# Fitting a helical minibinder to a lipocalin-like protein

An arginine sits beside a phenylalanine on one strand of our target, offering a positive charge right next to an aromatic ring. The target is a lipocalin-like domain-containing protein from the Bacteroidota/Chlorobiota group, and the binder is an 83-residue helical miniprotein.

Target sequence: MIFNLIISLIIITLNEDVEKENLVGNWERVCLENDALGFQISHCNFFGDREMFINEWNYIEMTYKNGERRFYDYSLDGDKLKIFHKYNEEVNTNITIDGDTLIIESKEIYNEMMNRKFEAEYNRVYFVRDN

Starting binder: SQFYKEFDAYFNEALKAFQEFAASKTEEGRQKVKKAVDAFAKWYSENGNDPLVKKLLKMLQKAADEGNIKAIELTLLNISFFI

The two are predicted to dock like this:
């Protein structure tokens, strides 16, 4: 009885609120996992790839390898991160911060170059804090 | 940095051709997509080294050969993650 309760507690993952001060800072994309092509993509060789700066005034700056920079407003409510794109497009994500790792999960992908939103079974992006 | 500027340029040429094909749905449009995609794949085979990008570009070539608008679009989406 008690052993089964402990196992149940271990299996039940509690999503914790993310404090804004823990989200603020510089992040580097290191991994991407998604299923938007009908097969799973998992790629963890993005070192020095994409840099993301998140500030306390609800502003995200993405710097791409080609030198381009993109800017987004965001709102944070608990573990829910909403990212605002052009033309009133919104992407709703769930985030987890575990030490120096930020995980952003969604079933929506807004592609800036294609200027449209895509649905996916999952889209999971891993960042590490860039101190 | 020059590599990624060229990557971006090839991607945008393929994307532009695709957008025109998706609108026109003509064989001429498909041939333009095929030309842009083949150029992109050739350039990457000579200059790039990520095996997943190579796989995605082969998938893009197949989708262009078939004129499969949805497959072209989704493959471009996944290639864009590498820009």
């Amino acid at each position: 009885m008690i052993f089964n309760l402990i196992i149940s507690l271990i299996i039940i993952t509690l999503n914790e609120d993310v404090e804004k001060e823990n989200l603020v800072g510089n992040w580097e994309r290191v991994c991407l996992e998604n299923d938007a092509l009908g097969f799973q993509i998992s790629h963890c060789n993005f070192f020095g790839d994409r840099e993301m700066f998140i500030n306390e005034w609800n502003y995200i700056e993405m710097t791409y390898k080609n030198g381009e920079r993109r800017f987004y407003d965001y709102s944070l409510d608990g573990d829910k991160l909403k990212i605002f794109h052009k033309y009133n497009e919104e992407v709703n994500t769930n985030i987890t911060i575990d030490g120096d790792t930020l995980i952003i999960e969604s079933k929506e992908i807004y592609n800036e170059m294609m200027n449209r939103k895509f649905e996916a079974e999952y889209n999971r992006v891993y960042f590490v804090r860039d101190n | 940095s020059q590599f990624y500027k060229e990557f971006d340029a090839y991607f945008n040429e393929a994307l532009k051709a695709f957008q025109e094909f998706a609108a026109s749905k003509t064989e001429e449009g498909r041939q333009k997509v095929k030309k842009a995609v083949d150029a992109f794949a050739k350039w990457y085979s000579e200059n790039g080294n990520d095996p997943l990008v190579k796989k995605l570009l082969k998938m893009l070539q197949k989708a262009a050969d078939e004129g499969n608008i949805k497959a072209i679009e989704l493959t471009l989406l996944n290639i864009s993650f590498f820009i």

The binder's fourth helix lies across the target's strands, where its E73 meets that pair, R116 and F118. Its first helix reaches the target loops carrying N66 and M113.

All structures and outcomes here are computed, not measured: changes in binding reflect how a structure prediction model rates each variant's interface. Each variant is built on the best design so far and compared with it.

## 1. E73->W

E73->W scores below the starting design. The binder's glutamate forms a salt bridge with target R116 and lies against F118. Tryptophan removes the charge and adds considerable bulk, but the complex cannot be modelled reliably, so its contacts are unknown.

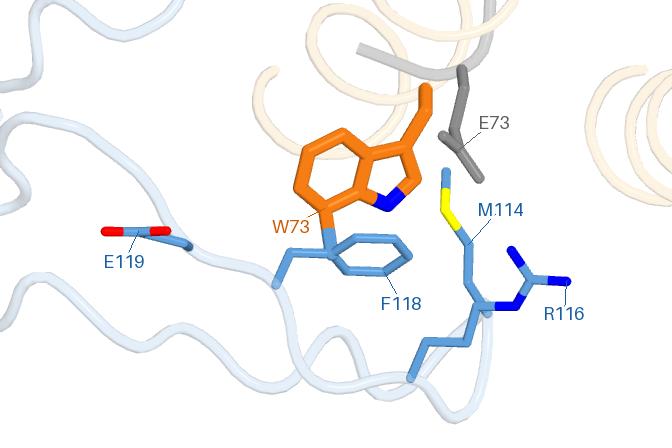
E73->W near target R116 and F118, with the old side chain in gray, the new one in orange and target residues in blue. Dashes in these pictures mark polar contacts in a single prediction; the discussion ignores those that don't recur across predictions.

## 2. Q19->T/E73->R

This pair is predicted to be neutral. In helix 1, Q19 only grazes target M114, and threonine makes no lasting contact. R73 still rests against R116 and F118, although it puts two positive charges close together. New contacts from binder L77 to target I109 and binder I83 to target N66 may compensate. The salt bridge appears dispensable, at least in this combination.

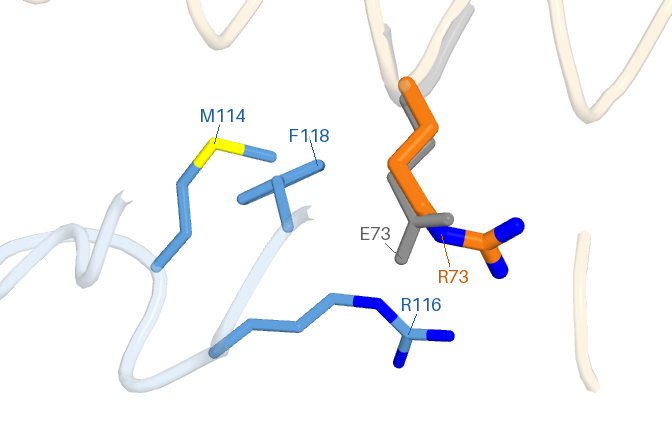
E73->R beside target R116 and F118.

## 3. E73->Y

Tyrosine at position 73 scores far below the starting design, again without a trustworthy model of the complex. Both aromatics fare poorly where glutamate and arginine are accommodated, suggesting that the spot beside target R116 suits a flexible, polar side chain better than a rigid ring.

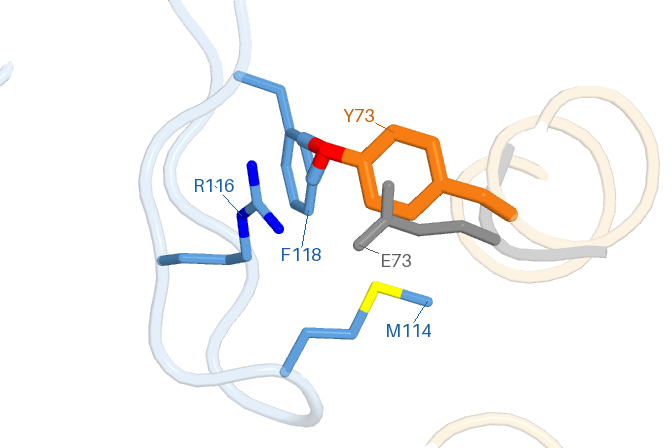
E73->Y near target M114, R116 and F118.

## 4. D8->Q/F11->M

D8->Q/F11->M is expected to leave affinity about the same. Both mutations lie in helix 1. Glutamine hydrogen-bonds to target N66, which aspartate hardly reaches, while methionine preserves phenylalanine's contact with M113. Nearby packing is reshuffled, with binder L77 replacing L76 against target M114, for example. Neither mutation is kept.

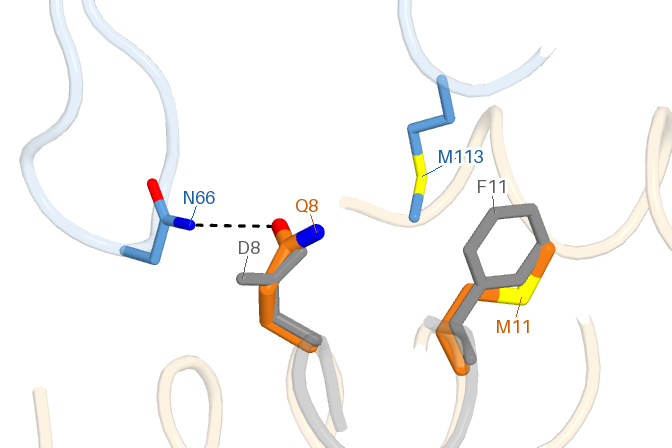
D8->Q/F11->M with target N66 and M113.

## 5. L77->E

L77->E is predicted to be deleterious. This helix 4 leucine nestles against target N111 and F118. The glutamate variant yields no dependable binding pose, and a plausible explanation is the cost of burying a charge on a largely nonpolar surface.

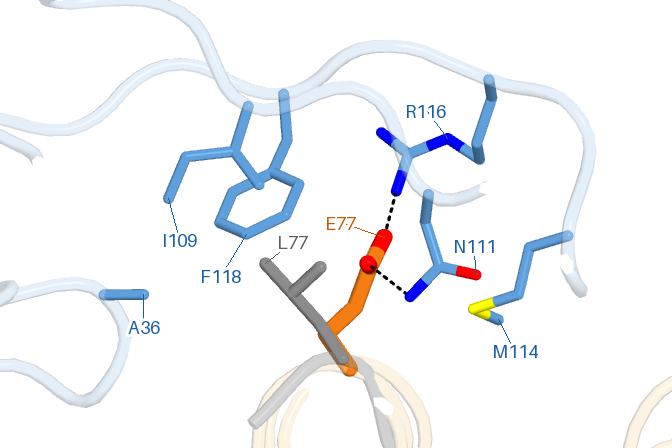
L77->E among target I109, N111 and F118.

## 6. F81->H

Histidine at position 81 scores level with the starting design. Near the end of helix 4, F81 contacts target L32 and I109, and its backbone hydrogen-bonds to R29 and R50. Histidine retains all but the I109 contact and adds a hydrogen bond to N34. This looks like an even trade, and phenylalanine stays.

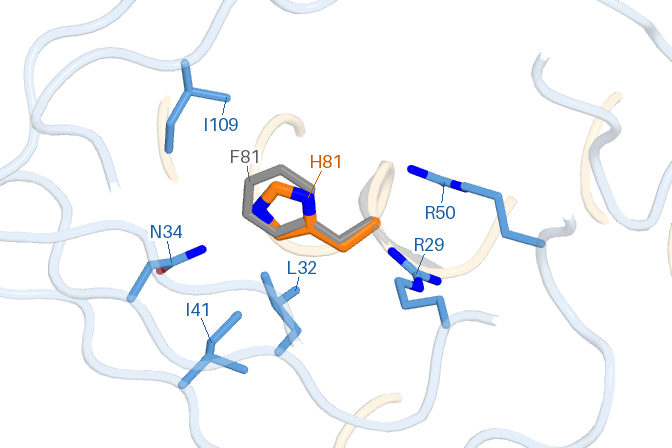
F81->H with target R29, L32, N34, R50 and I109.

## 7. L74->Y

L74->Y is expected to enhance affinity greatly. Leucine at this helix 4 position touches target L37 and F118. Tyrosine keeps both and extends to A36 and F39, so its broad ring probably covers a hydrophobic patch that leucine only partly fills. Binder L77 also gains contact with target I109, and binder F81 with target N34. This becomes the best design so far.

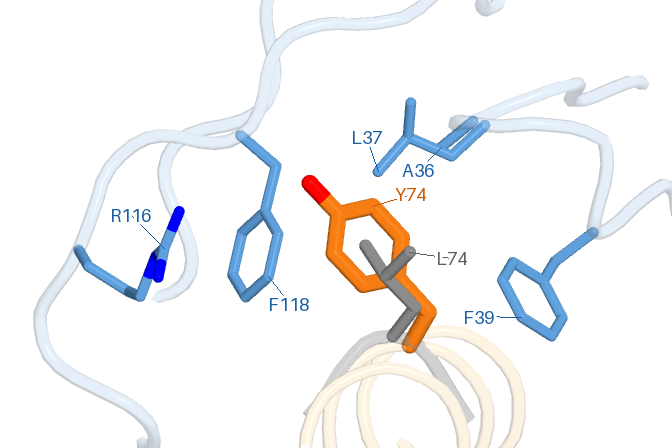
L74->Y with target A36, L37, F39 and F118.

## 8. L56->P

L56->P scores below the Y74 design. The helix 3 leucine only brushes target I41, and proline has no consistent target contact. Proline lacks the backbone NH that a helix needs, so local distortion is a likely cause. The hydrogen bond from binder D50 to target H43 disappears, although binder I83 gains a backbone bond to target K65.

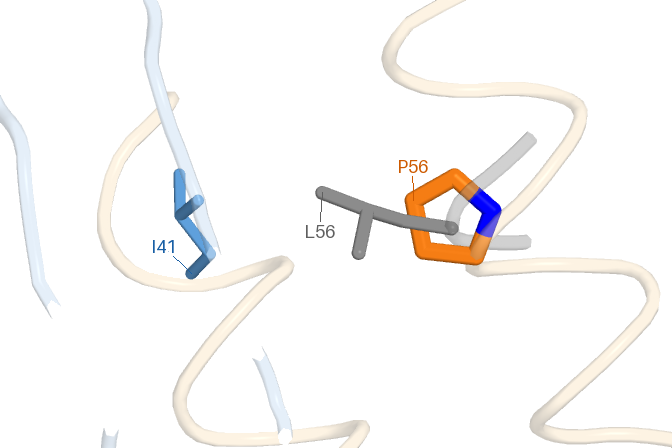
L56->P near target I41.

## 9. A71->Q

The predicted effect of A71->Q is neutral. Alanine in helix 4 sits at the fringe of target F39, and the longer glutamine finds no stable partner. It seems to add nothing at this edge of the interface, so alanine remains.

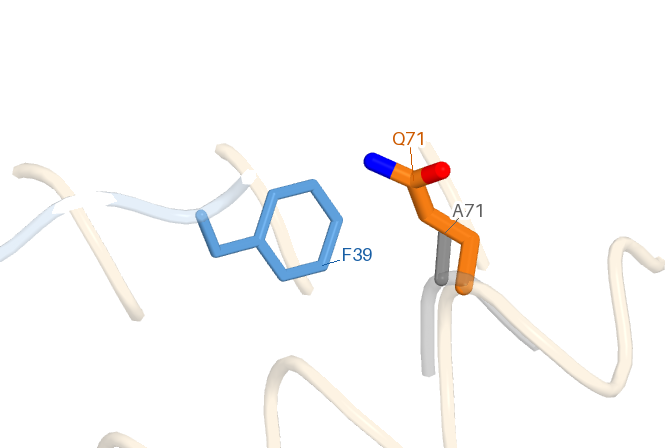
A71->Q near target F39.

## 10. N78->L

N78->L is expected to reduce affinity. In the best design so far, this helix 4 asparagine hydrogen-bonds to the backbone of target F39 and leans on I41. Leucine touches both residues but cannot make the bond, and binder F81 loses contact with target N34. Either the missing bond or the bulkier shape could be responsible.

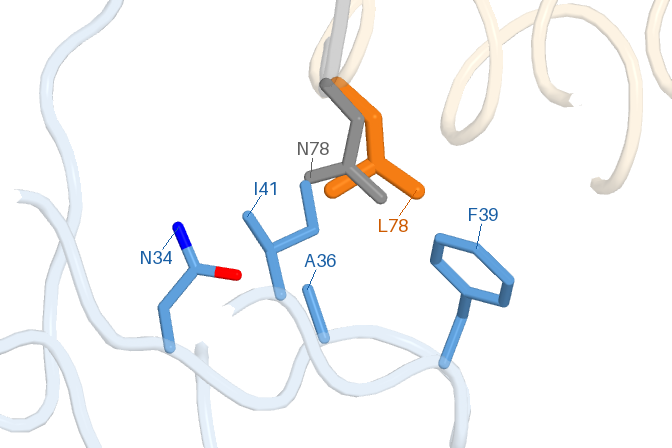
N78->L with target N34, F39 and I41.

## 11. N78->H/F81->L

Together, these mutations score below the best design so far. H78 retains the bond to the target's F39 backbone and adds one to N34. L81 still touches L32 but gives up phenylalanine's contacts with N34, I41 and I109, and backbone bonds shift around the binder's tail. Lost packing may outweigh the extra bond, though the two mutations' effects cannot be separated.

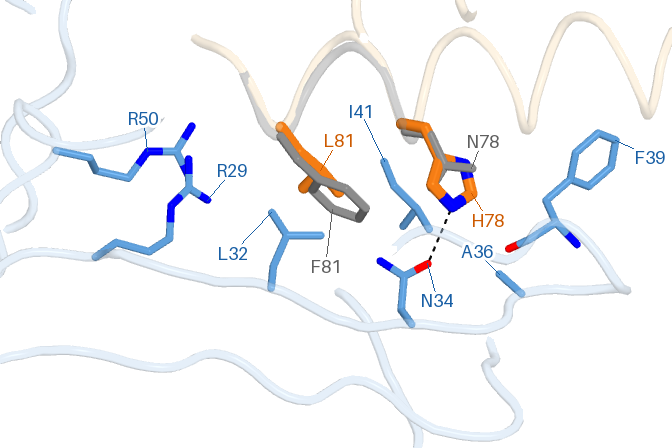
N78->H/F81->L with target L32, N34, F39 and I41.

## 12. N78->A

Alanine at position 78 is predicted to be neutral. It stays in touch with target I41 without asparagine's hydrogen bond to F39, while binder I83 gains a backbone bond to target K65. The F39 bond therefore seems optional, making bulk or shape the likelier problem with leucine. Asparagine is retained.

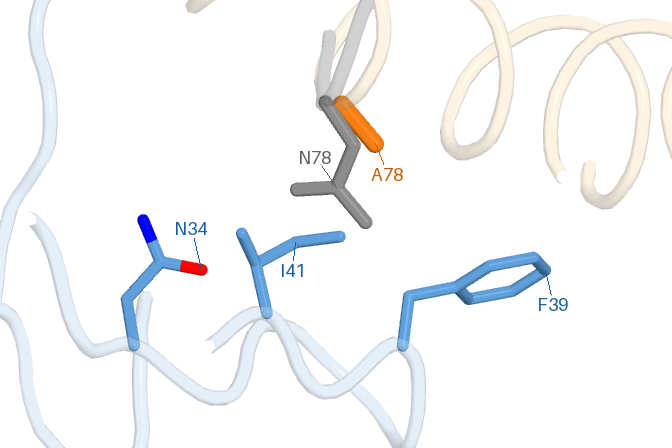
N78->A with target F39 and I41.

## 13. F82->Y

F82->Y scores below the best design so far. At the end of helix 4, phenylalanine sits against target H43 and F46. Tyrosine hydrogen-bonds to H43 but loses F46, and the bonds from binder D50 to target H43 and binder S80 to target R50 also vanish. Accommodating the hydroxyl may pull the ring out of position.

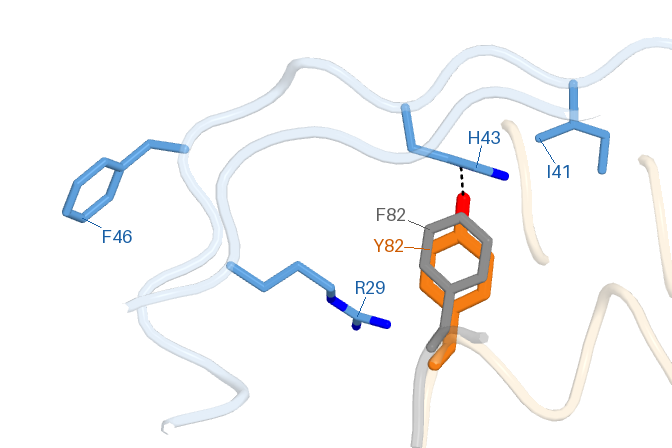
F82->Y with target H43 and F46.

## 14. F82->L

Leucine at position 82 is expected to reduce affinity. It touches target H43 and F46 just as phenylalanine does, so the contacts alone do not explain the drop. Taken with the tyrosine result, it suggests a preference for a flat, wholly nonpolar ring.

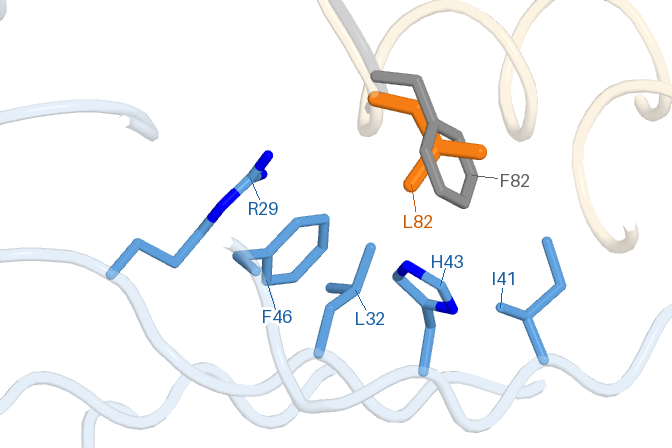
F82->L with target H43 and F46.

## 15. L15->S

L15->S is predicted to be deleterious. The helix 1 leucine presses against target M114, which the small, polar serine scarcely reaches. Losing that hydrophobic contact probably matters. Binder D8 also ends up near the like-charged target E68, and binder D50 loses its bond to target H43.

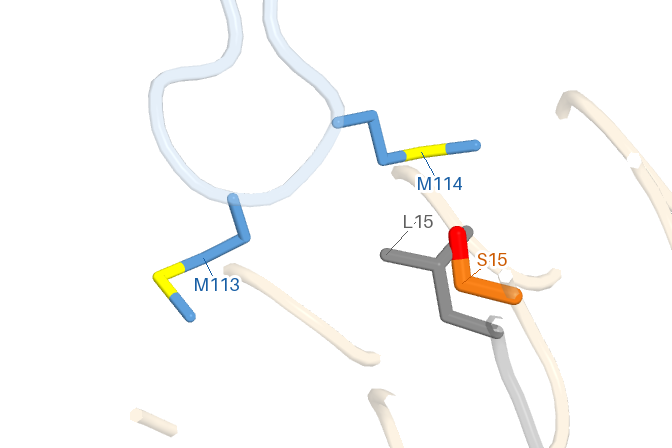
L15->S beside target M113 and M114.

## 16. L52->E

L52->E scores above the Y74 design. Leucine in helix 3 lies against target I41 and H43, while glutamate makes only glancing contact with them. The contacts do not account for the gain, though a polar residue may suit this edge of the site. E52 joins Y74 in the best design so far.

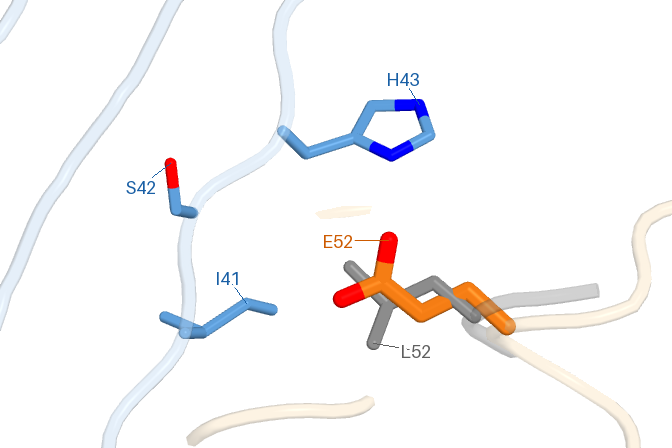
L52->E near target I41 and H43.

## 17. D8->Q/D50->T

This pair is expected to enhance affinity. By now, binder D8 hydrogen-bonds to target N66 but sits close to negatively charged E68. Glutamine keeps the bond, removes the like-charge pairing and reaches M113. At loop position 50, both aspartate and threonine only skim target H43. Binder S80 also gains contact with target M113, while binder Y4 loses a bond to target K65.

Relief of repulsion is a plausible explanation, but neither mutation is tested alone, and D8->Q was part of a neutral pair in variant 4. Both mutations are carried forward.

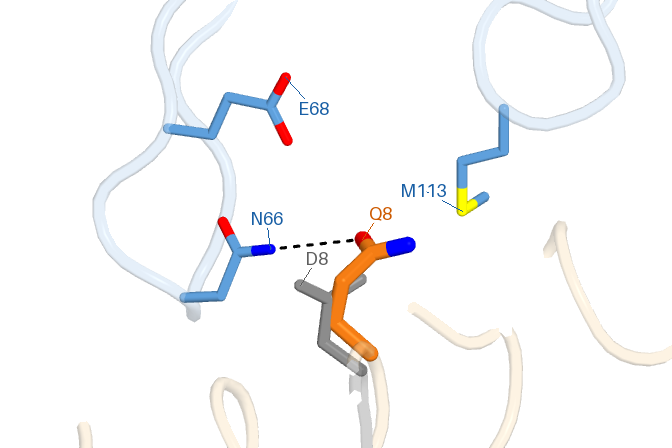
D8->Q with target N66, E68 and M113.

## The final design

The best design overall carries D8->Q/D50->T/L52->E/L74->Y. It scores far above the start, and its interface is predicted with confidence.

Final binder: SQFYKEFQAYFNEALKAFQEFAASKTEEGRQKVKKAVDAFAKWYSENGNTPEVKKLLKMLQKAADEGNIKAIEYTLLNISFFI

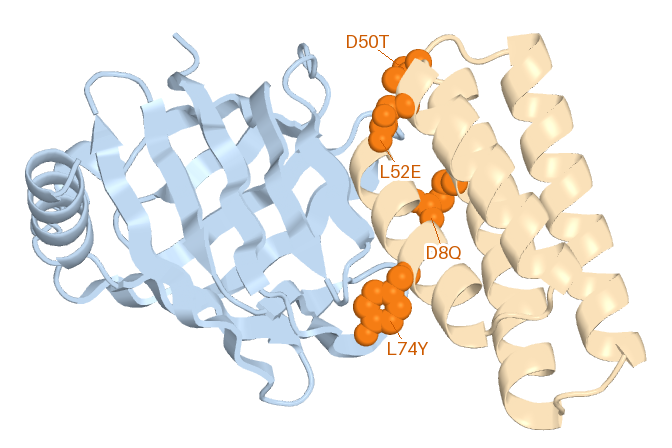
The final complex, with the target in pale blue, the binder in pale orange and side chains that differ from the start as orange spheres.

## What this target wants

The predictions favor an interface carried by nonpolar and aromatic side chains on the binder's fourth helix. Y74 spans target A36, L37, F39 and F118, L77 meets N111 and F118, and F82 sits against H43 and F46. Position 81 appears to suit a ring beside target L32, with histidine tolerated in the starting design. Backbone hydrogen bonds from binder S80 and F81 to target R50 and R29 accompany this packing.

On helix 1, the models favor hydrophobic residues at 11 and 15 against target M113 and M114, and possibly an uncharged hydrogen-bonding residue at 8. Elsewhere they favor glutamate at 52, a flexible polar side chain at 73 and a compact one at 78.

The predictions argue against aromatics at binder position 73, glutamate at 77, leucine at 78, tyrosine or leucine at 82, serine at 15 and proline at 56. In these models, a new hydrogen bond brings no gain when it comes at the expense of a well-placed ring.